# Shaping an antibody to a site of helices and a strand

A surface that mixes hydrophobic and charged groups poses a chemical problem: a binder must cover the former without stripping the latter of polar partners. Here that surface belongs to a muconolactone isomerase domain-containing protein from Bacteroidota, and the binder is an antibody Fv. All structures and effects come from comparing computed models, not from measurement.

Target, possibly one domain of the protein: MNRIAVLITMHFDNSKGNFEELRQKEMAHIMNWKENELLDGFFIKSDKDGAMIIFKNIPLQDVVKKVEALPFYPYMQEVRYLNFDKIF

Starting antibody: VH: QVQLQQSGDDLVKPGASVKLSCKASGYDFTQSYMDWIKQRPGQGLEWIGRINPLIISTYYNEIFKGKATLTVDISSSTAYIQLSSLSSEDSAVYFCARQRAPRYYFEYWGQGTSVTVSS VL: DIQMTQSPASLSASVGETVTITCRTSGDVAMLVAWYQQKQGKSPQLLVYNSDTLADGVPSRFSGSGSVTQYTLKISSLQPEDFGNYYCQHGQQEPWTFGGGTKVEIK

Predicted structure:
């Protein structure tokens, strides 16, 4: 089954914005996607400078639109989209 | 090392069309937007639009809709801009620039292509 | 569309002087402002992004500041290589728009 992994690196200077408000809005989007069964995983890098989001049941163009609507999108350093076939 | 190599300058007649190219190297072409910016002689910069090579989606500045068409050839890592119905106002230098996704600013620019529309 | 009003349009200065260039925006751009230097006949080069962050390799005599609708680029102790054109640009929402430019000339 096809999966789309979104690999995100981010540098955010907490002193320049309302980080907690943005984080709460970001998580609201993530939880909505989970609730609609669009996610197969959500991982935060151990050093907190990025994330990986695994989408299922949604075409690549819609994944791109959803990611670009995230509150943290303007602050992301790099976003990569990778297609995978889930084996197990 | 990221490089954007643009096609050579063109002299064209009014009413014609021209297609400019921008060959990218040094990065995964499908993972960044490619933007086009216009600069008329002695004037400032105007953002024309961008294309996402990953999903072949475009976004145009309203003032360039109907004038500019953005395309890509993924196999050659090349972006194109076609300018139609050329007039003297289209005489300019056209830059391609890589938008380091997801950011709004441009770290890498092509060298520019000068288009001259003469009657 | 958000408009960028850049001032002055030109200025003359001597080597060693400090100059300031200003951009006013027609709406809040949330510090998503970039500054570019363009030498005659060359491509623009990124100096500053996110209002106050220097791009890699840019000398520390360049600095950016501002918030909401007013943003500035400061060049302290001008060097001969700093003469040229400067442009601001916002990244709040499409279309991206640029200021009208500032030509910095040797006095």
């Amino acid at each position: 089954m096809n999966r789309i992994a979104v690999l995100i690196t981010m540098h955010f200077d907490n002193s320049k914005g309302n980080f907690e408000e943005l984080r709460q809005k970001e998580m609201a989007h993530i939880m909505n996607w989970k609730e609609n069964e669009l996610l197969d995983g959500f991982f935060i890098k151990s050093d907190k400078d990025g994330a990986m989001i695994i989408f299922k049941n949604i075409p690549l163009q819609d994944v791109v639109k959803k990611v670009e609507a995230l509150p943290f999108y303007p602050y992301m350093q790099e976003v990569r989209y990778l297609n995978f076939d889930k084996i197990f | 090392q990221v490089q954007l190599q643009q096609s050579g300058d063109d002299l064209v007649k009014p009413g014609a069309s021209v297609k400019l190219s921008c060959k990218a190297s040094g990065y995964d072409f499908t993972q960044s937007y490619m933007d086009w910016i216009k600069q008329r002689p002695g004037q400032g910069l105007e953002w024309i639009g961008r294309i996402n090579p990953l999903i072949i989606s475009t976004y145009y500045n309203e003032i360039f809709k109907g004038k500019a068409t953005l395309t890509v050839d993924i196999s050659s890592s090349t972006a194109y801009i076609q300018l139609s119905s050329l007039s003297s106002e289209d005489s300019a230098v056209y830059f391609c620039a890589r938008q380091r996704a997801p950011r709004y600013y441009f770290e890498y620019w092509g060298q520019g292509t000068s288009v001259t529309v003469s009657s | 569309d958000i408009q960028m009003t850049q001032s002055p349009a030109s200025l003359s200065a001597s080597v060693g002087e400090t100059v300031t260039i200003t951009c006013r925006t027609s709406g809040d751009v949330a510090m998503l402002v970039a500054w570019y230097q363009q030498k005659q006949g060359k491509s623009p080069q990124l100096l500053v992004y996110n209002s106050d962050t220097l791009a890699d390799g840019v000398p520390s005599r360049f600095s950016g500041s501002g918030s909401v609708t007013q943003y500035t680029l400061k060049i302290s102790s001008l060097q001969p290589e700093d003469f040229g054109n400067y442009y601001c640009q916002h990244g709040q929402q499409e279309p991206w728009t640029f200021g009208g430019g500032t030509k910095v000339e040797i006095k």

H: and L: mark the antibody's heavy and light chains, each numbered sequentially; unprefixed residues belong to the target. Initially, CDR-H1 meets Glu68, Arg80 and Tyr81, CDR-H2 covers helical Leu60, Gln61 and Val64, and CDR-H3 lies along Tyr73 to Val79. Each design is built on and compared with the best so far, called the template.

## 1. H:P102G and H:R103S

In CDR-H3, H:Pro102 rests against Tyr73, Met76, Glu78 and Val79, and H:Arg103 against Gln77. The design ranks higher and becomes the template. The glycine only grazes the target, while the serine hydrogen-bonds to the Pro74 backbone. A more flexible loop may settle better, though the two contributions cannot be separated.

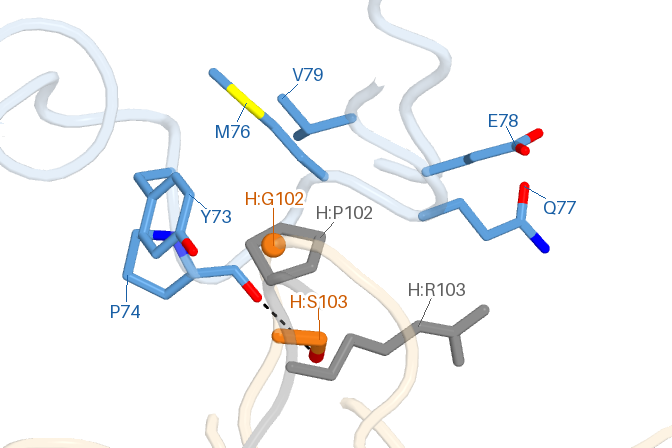
H:P102G and H:R103S beside Tyr73, Pro74 and Met76 to Val79, with old side chains gray, new ones orange and target residues blue. These views use one predicted model apiece and draw its polar contacts as dashes; some don't hold up in repeat predictions, and the text doesn't count them.

## 2. H:G102S and L:Y49D

H:Gly102 skims the surface, and L:Tyr49, in the framework, brushes Gln77. Predicted affinity decreases. The serine packs against Tyr73 and Val79 and bonds to the Met76 backbone, but the aspartate finds no lasting partner. Losing either glycine's flexibility or the aromatic ring may outweigh the added contacts.

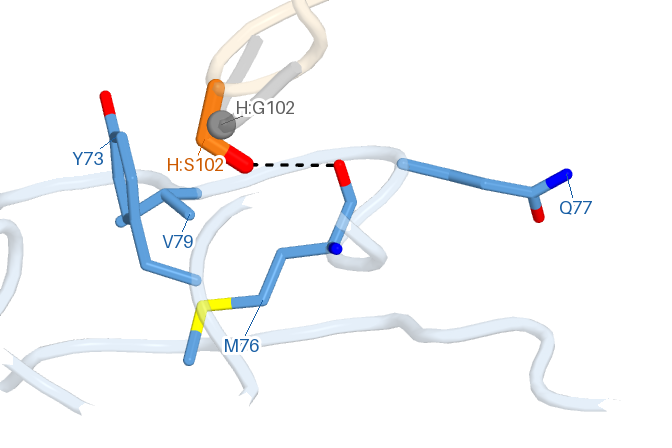
H:G102S with Tyr73, Met76, Gln77 and Val79.

## 3. H:L54E and H:A101M

H:Leu54 in CDR-H2 lies against Leu60 and Tyr81; H:Ala101 in CDR-H3 touches Glu78. The design is predicted to bind much worse, and no reliable binding arrangement emerges. Placing a carboxylate on a hydrophobic patch is a plausible cause, although the methionine may contribute.

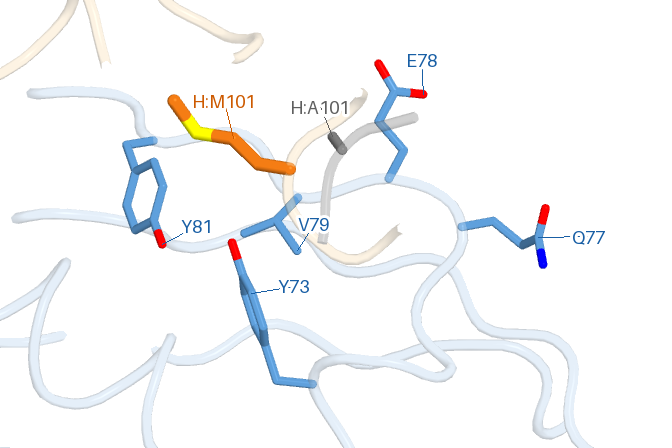
H:A101M with Tyr73, Gln77, Glu78, Val79 and Tyr81.

## 4. H:I55N and H:S103L

H:Ile55 covers Leu60, Gln61 and Val64, while H:Ser103 bonds to the Pro74 backbone. This pair ranks far lower, leaving the antibody's placement uncertain. Each swap plausibly mismatches its surroundings: an amide faces a largely nonpolar helix surface, and a hydrocarbon replaces a hydrogen-bond donor.

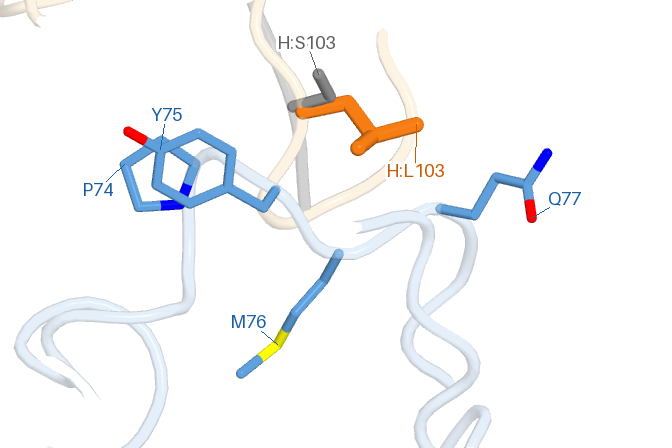
H:S103L, overlaid on the template's pose, with Pro74 to Gln77.

## 5. H:G102R and L:Y49F

H:Gly102 lightly touches the stretch around Tyr73, as L:Tyr49 does Gln77. The mutations are expected to reduce affinity. The arginine packs against Tyr73 and Tyr81, and its backbone bonds to Tyr73. The phenylalanine just reaches His11, and L:Met31 leaves Lys16. Again the cost could lie at either position.

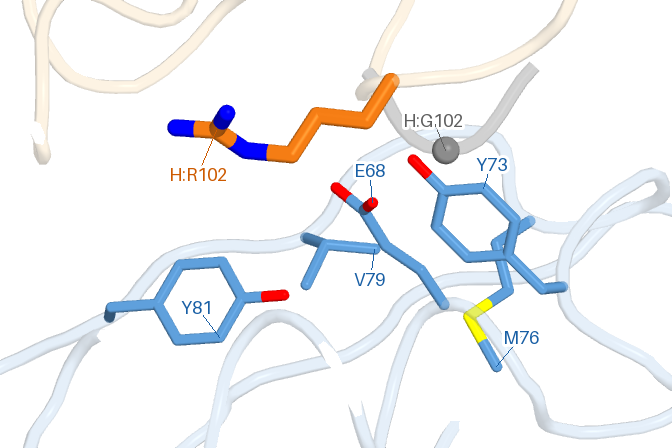
H:G102R with Glu68, Tyr73, Met76, Val79 and Tyr81.

## 6. H:Y33R and H:I55T

H:Tyr33 in CDR-H1 packs against and hydrogen-bonds to Glu68, and H:Ile55 sits on the helix bearing Leu60. Predicted affinity decreases sharply. The arginine forms a salt bridge with Glu68 and touches Tyr73; the threonine keeps Gln61 and Val64 but loses Leu60. An ion pair, costly to desolvate, may not repay the lost ring and hydrophobic cover.

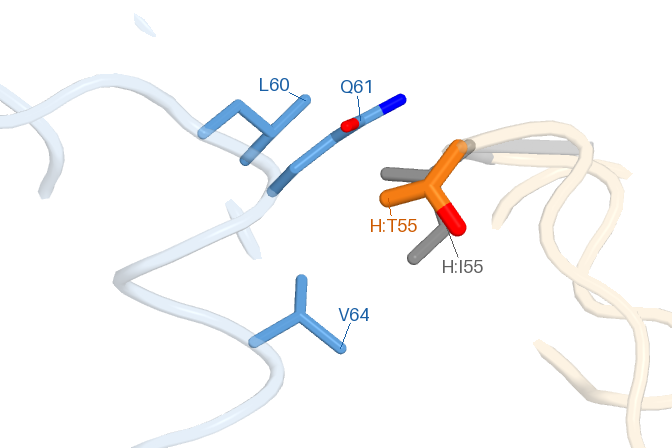
H:I55T with Leu60, Gln61 and Val64.

## 7. H:Q31R, H:L54M and L:Y49F

H:Gln31 in CDR-H1 lies along Arg80 and bonds to the Tyr81 backbone. H:Leu54 touches Leu60 and Tyr81, and L:Tyr49 grazes Gln77. The design ranks lower. The arginine pairs with Glu78 but sits close to Arg80, whose salt bridge with H:Asp28 disappears. The methionine retains only Tyr81, and the phenylalanine has no stable contact. Charge repulsion and thinner packing are both likely costs.

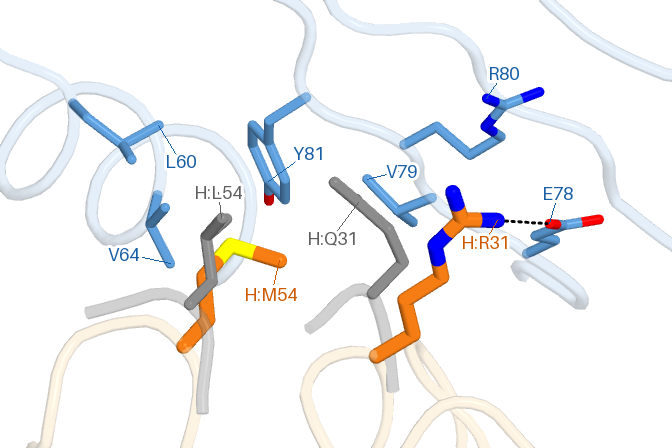
H:Q31R and H:L54M with Leu60, Val64 and Glu78 to Tyr81.

## 8. H:A101P and L:Y49R

H:Ala101 touches Glu78, and L:Tyr49 brushes Gln77. The design is predicted to bind worse. The proline packs against Val79, the arginine skims His11 and Gln77, and H:Tyr33 trades its packing on Glu68 for a hydrogen bond to Tyr73. These contacts offer no clear explanation.

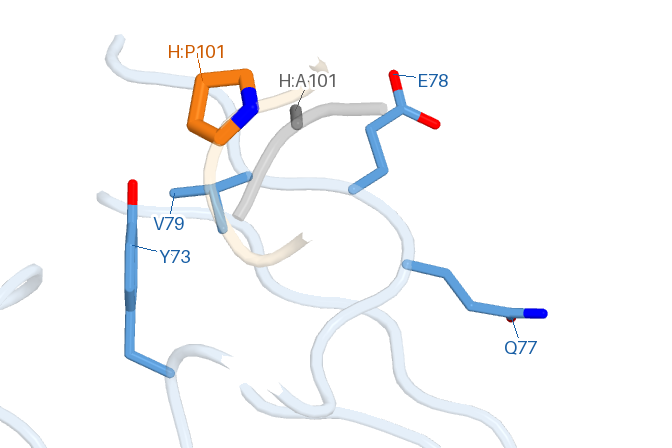
H:A101P with Tyr73, Gln77, Glu78 and Val79.

## 9. H:Y33D and H:S103W

H:Tyr33 hydrogen-bonds to Glu68, and H:Ser103 to the Pro74 backbone. These mutations are expected to reduce affinity greatly, and the complex cannot be modelled with confidence. Aspartate would probably repel Glu68, while tryptophan's rigid ring may not fit beside the target backbone.

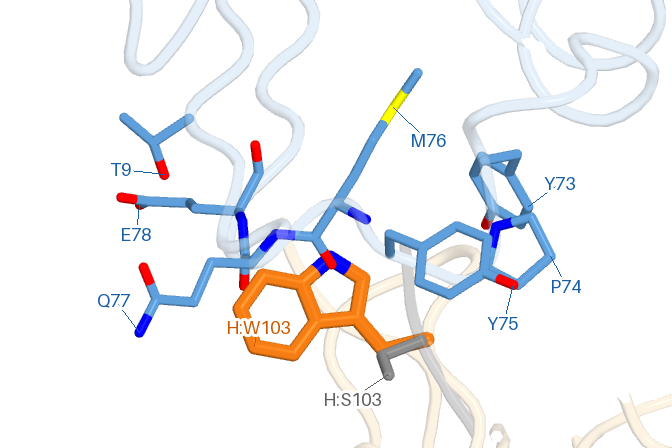
H:S103W, overlaid on the template's pose, with Thr9 and Tyr73 to Glu78.

## 10. H:L54F, H:Y104N and H:Y105L

H:Leu54 rests on Leu60 and Tyr81. In CDR-H3, H:Tyr104 grazes Pro74 and H:Tyr105 grazes Gln77. The design ranks far lower and yields no dependable pose. Phenylalanine may crowd its patch, or the tyrosines may support the loop more than their light contacts suggest.

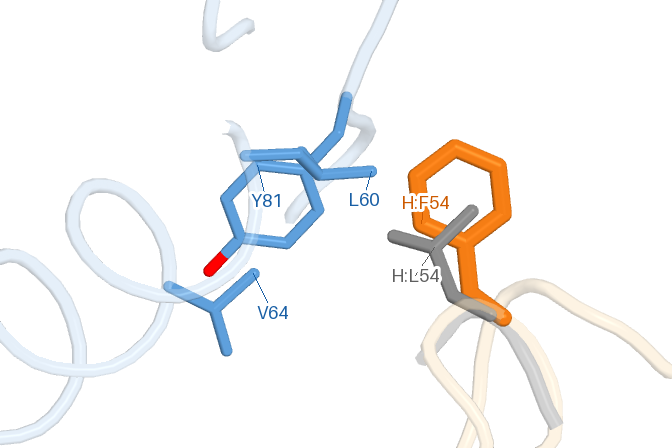
H:L54F with Leu60, Val64 and Tyr81.

## 11. H:A101L and L:Q93E

H:Ala101 touches Glu78; L:Gln93 in CDR-L3 has no lasting target contact. Predicted affinity increases greatly, and this becomes the template.

The leucine packs against Val79 and Tyr81 and forms a backbone-to-backbone hydrogen bond with Val79, while the glutamate stays unengaged. H:Tyr33 swaps Glu68 packing for a bond to Tyr73, L:Asn50 gains Phe12, and L:Met31 and L:Asp52 release Lys16. Leucine covering the strand's hydrophobic side chains is the likeliest explanation, although it is not tested alone.

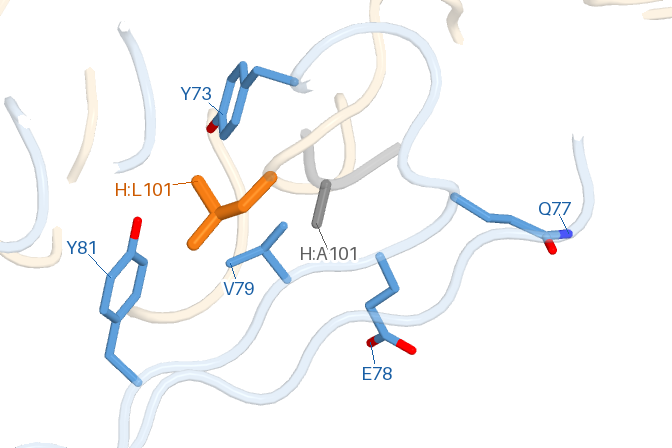
H:A101L with Tyr73, Gln77, Glu78, Val79 and Tyr81.

## 12. H:Y33H and H:Y104S

H:Tyr33 now bonds to Glu68 and Tyr73 and packs against the latter, while H:Tyr104 rests on Pro74. The design is predicted to bind far worse. The histidine scarcely reaches Glu68, the serine scarcely reaches Pro74, and L:Asn50 loses Phe12. The replacements seem unable to supply the earlier bonding and packing.

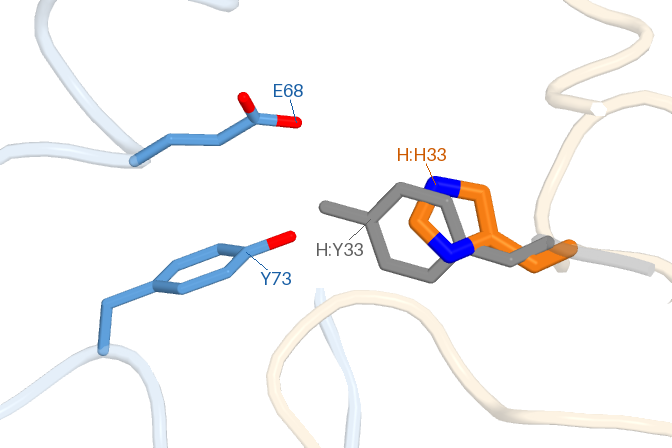
H:Y33H with Glu68 and Tyr73.

## 13. H:S103R and L:E94L

In this template H:Ser103 only brushes Tyr73, Pro74 and Met76, and L:Glu94 in CDR-L3 has no steady partner. Predicted affinity is essentially unchanged, so the template stays. The arginine packs against Gln77 and bonds to its backbone and side chain; the leucine remains unengaged. H:Arg100 gains a salt bridge with Glu78, but the backbone bond from H:Leu101 to Val79 and the Phe12 contact vanish. Gains and losses appear to cancel.

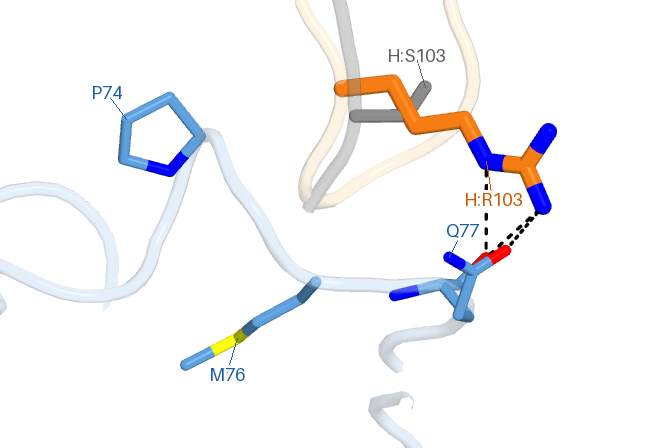
H:S103R with Pro74, Met76 and Gln77.

## 14. H:Y105S and L:N50S

H:Tyr105 grazes Gln77, and L:Asn50 in CDR-L2 lies against Phe12. The design ranks much lower. Neither serine holds a contact, and the antibody shifts. H:Leu101 moves onto Tyr73, Met76 and Gln77, losing Tyr81 and its Val79 backbone bond, while H:Tyr33 loses its bond to Tyr73. One or both original residues may help position the loops.

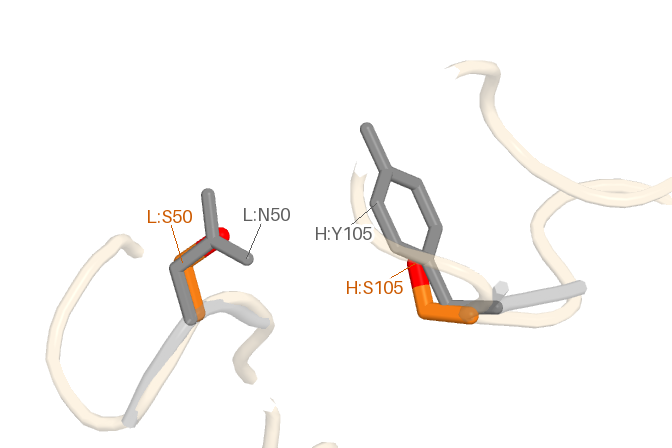
H:Y105S and L:N50S, with the template overlaid on the new pose and no target residue near enough to draw.

## 15. H:S103R, H:Y104P and L:V33L

H:Ser103 skims Tyr73, Pro74 and Met76, H:Tyr104 packs against Pro74, and L:Val33 in CDR-L1 has no stable target contact. The mutations are expected to enhance affinity and are kept.

The arginine lies along Gln77 and bonds to its backbone, the proline preserves Pro74 packing, and the leucine stays unengaged. Salt bridges form from H:Arg100 to Glu78 and from L:Asp52 to Lys16. The Phe12 contact is lost, as are the backbone bonds from H:Leu101 to Val79 and H:Gly102 to Met76. Since H:S103R brings no net gain in design 13, loop stiffening by proline or an indirect effect of L:Leu33 may matter.

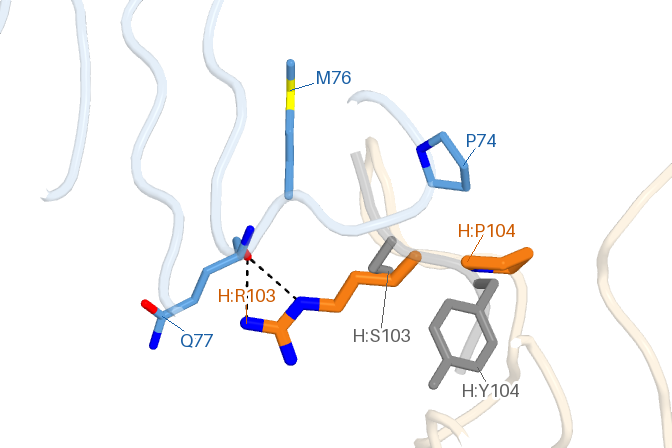
H:S103R and H:Y104P with Pro74, Met76 and Gln77.

## What the predictions favor

Design 15 is the best overall, with a confidently modelled interface and far higher predicted affinity than the start. It carries H:A101L, H:P102G, H:Y104P, L:V33L and L:Q93E, with H:Arg103 restored.

Final antibody: VH: QVQLQQSGDDLVKPGASVKLSCKASGYDFTQSYMDWIKQRPGQGLEWIGRINPLIISTYYNEIFKGKATLTVDISSSTAYIQLSSLSSEDSAVYFCARQRLGRPYFEYWGQGTSVTVSS VL: DIQMTQSPASLSASVGETVTITCRTSGDVAMLLAWYQQKQGKSPQLLVYNSDTLADGVPSRFSGSGSVTQYTLKISSLQPEDFGNYYCQHGQEEPWTFGGGTKVEIK

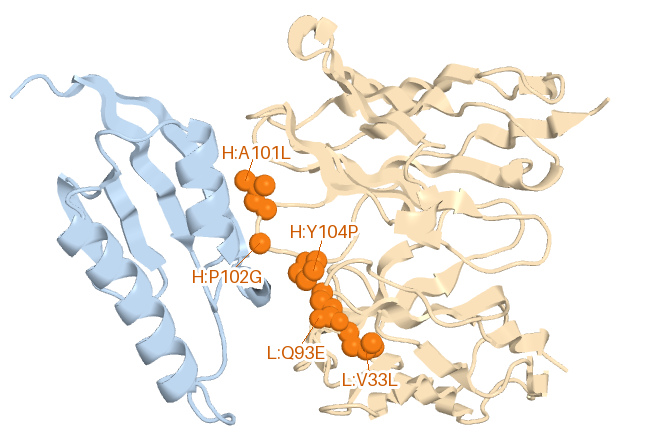
The final complex, target pale blue and antibody pale orange, with side chains that differ from the start as orange spheres.

Because mutations come in groups, individual preferences remain inferences. The predictions favor branched hydrophobic side chains over the nonpolar patch: H:Leu54 and H:Ile55 on Leu60 and the surrounding surface, and H:Leu101 on Val79 and Tyr81. Pro74 suits a ring at H:104, with L:Leu32 also packing against it and Tyr75. Glycine is favored at H:102, and a hydrogen-bond donor such as serine or arginine at H:103.

Around these, the models favor matched polar partners: H:Tyr33 for Glu68 and Tyr73, H:Gln31 for the Tyr81 backbone, H:Asp28 for Arg80, H:Arg100 for Glu78 and L:Asp52 for Lys16. They disfavor polar replacements at H:54 and H:55, large hydrophobic groups at H:103, like charges beside Glu68 or Arg80, and removal of the tyrosines at H:33, H:105 and L:49, even where direct contact is slight.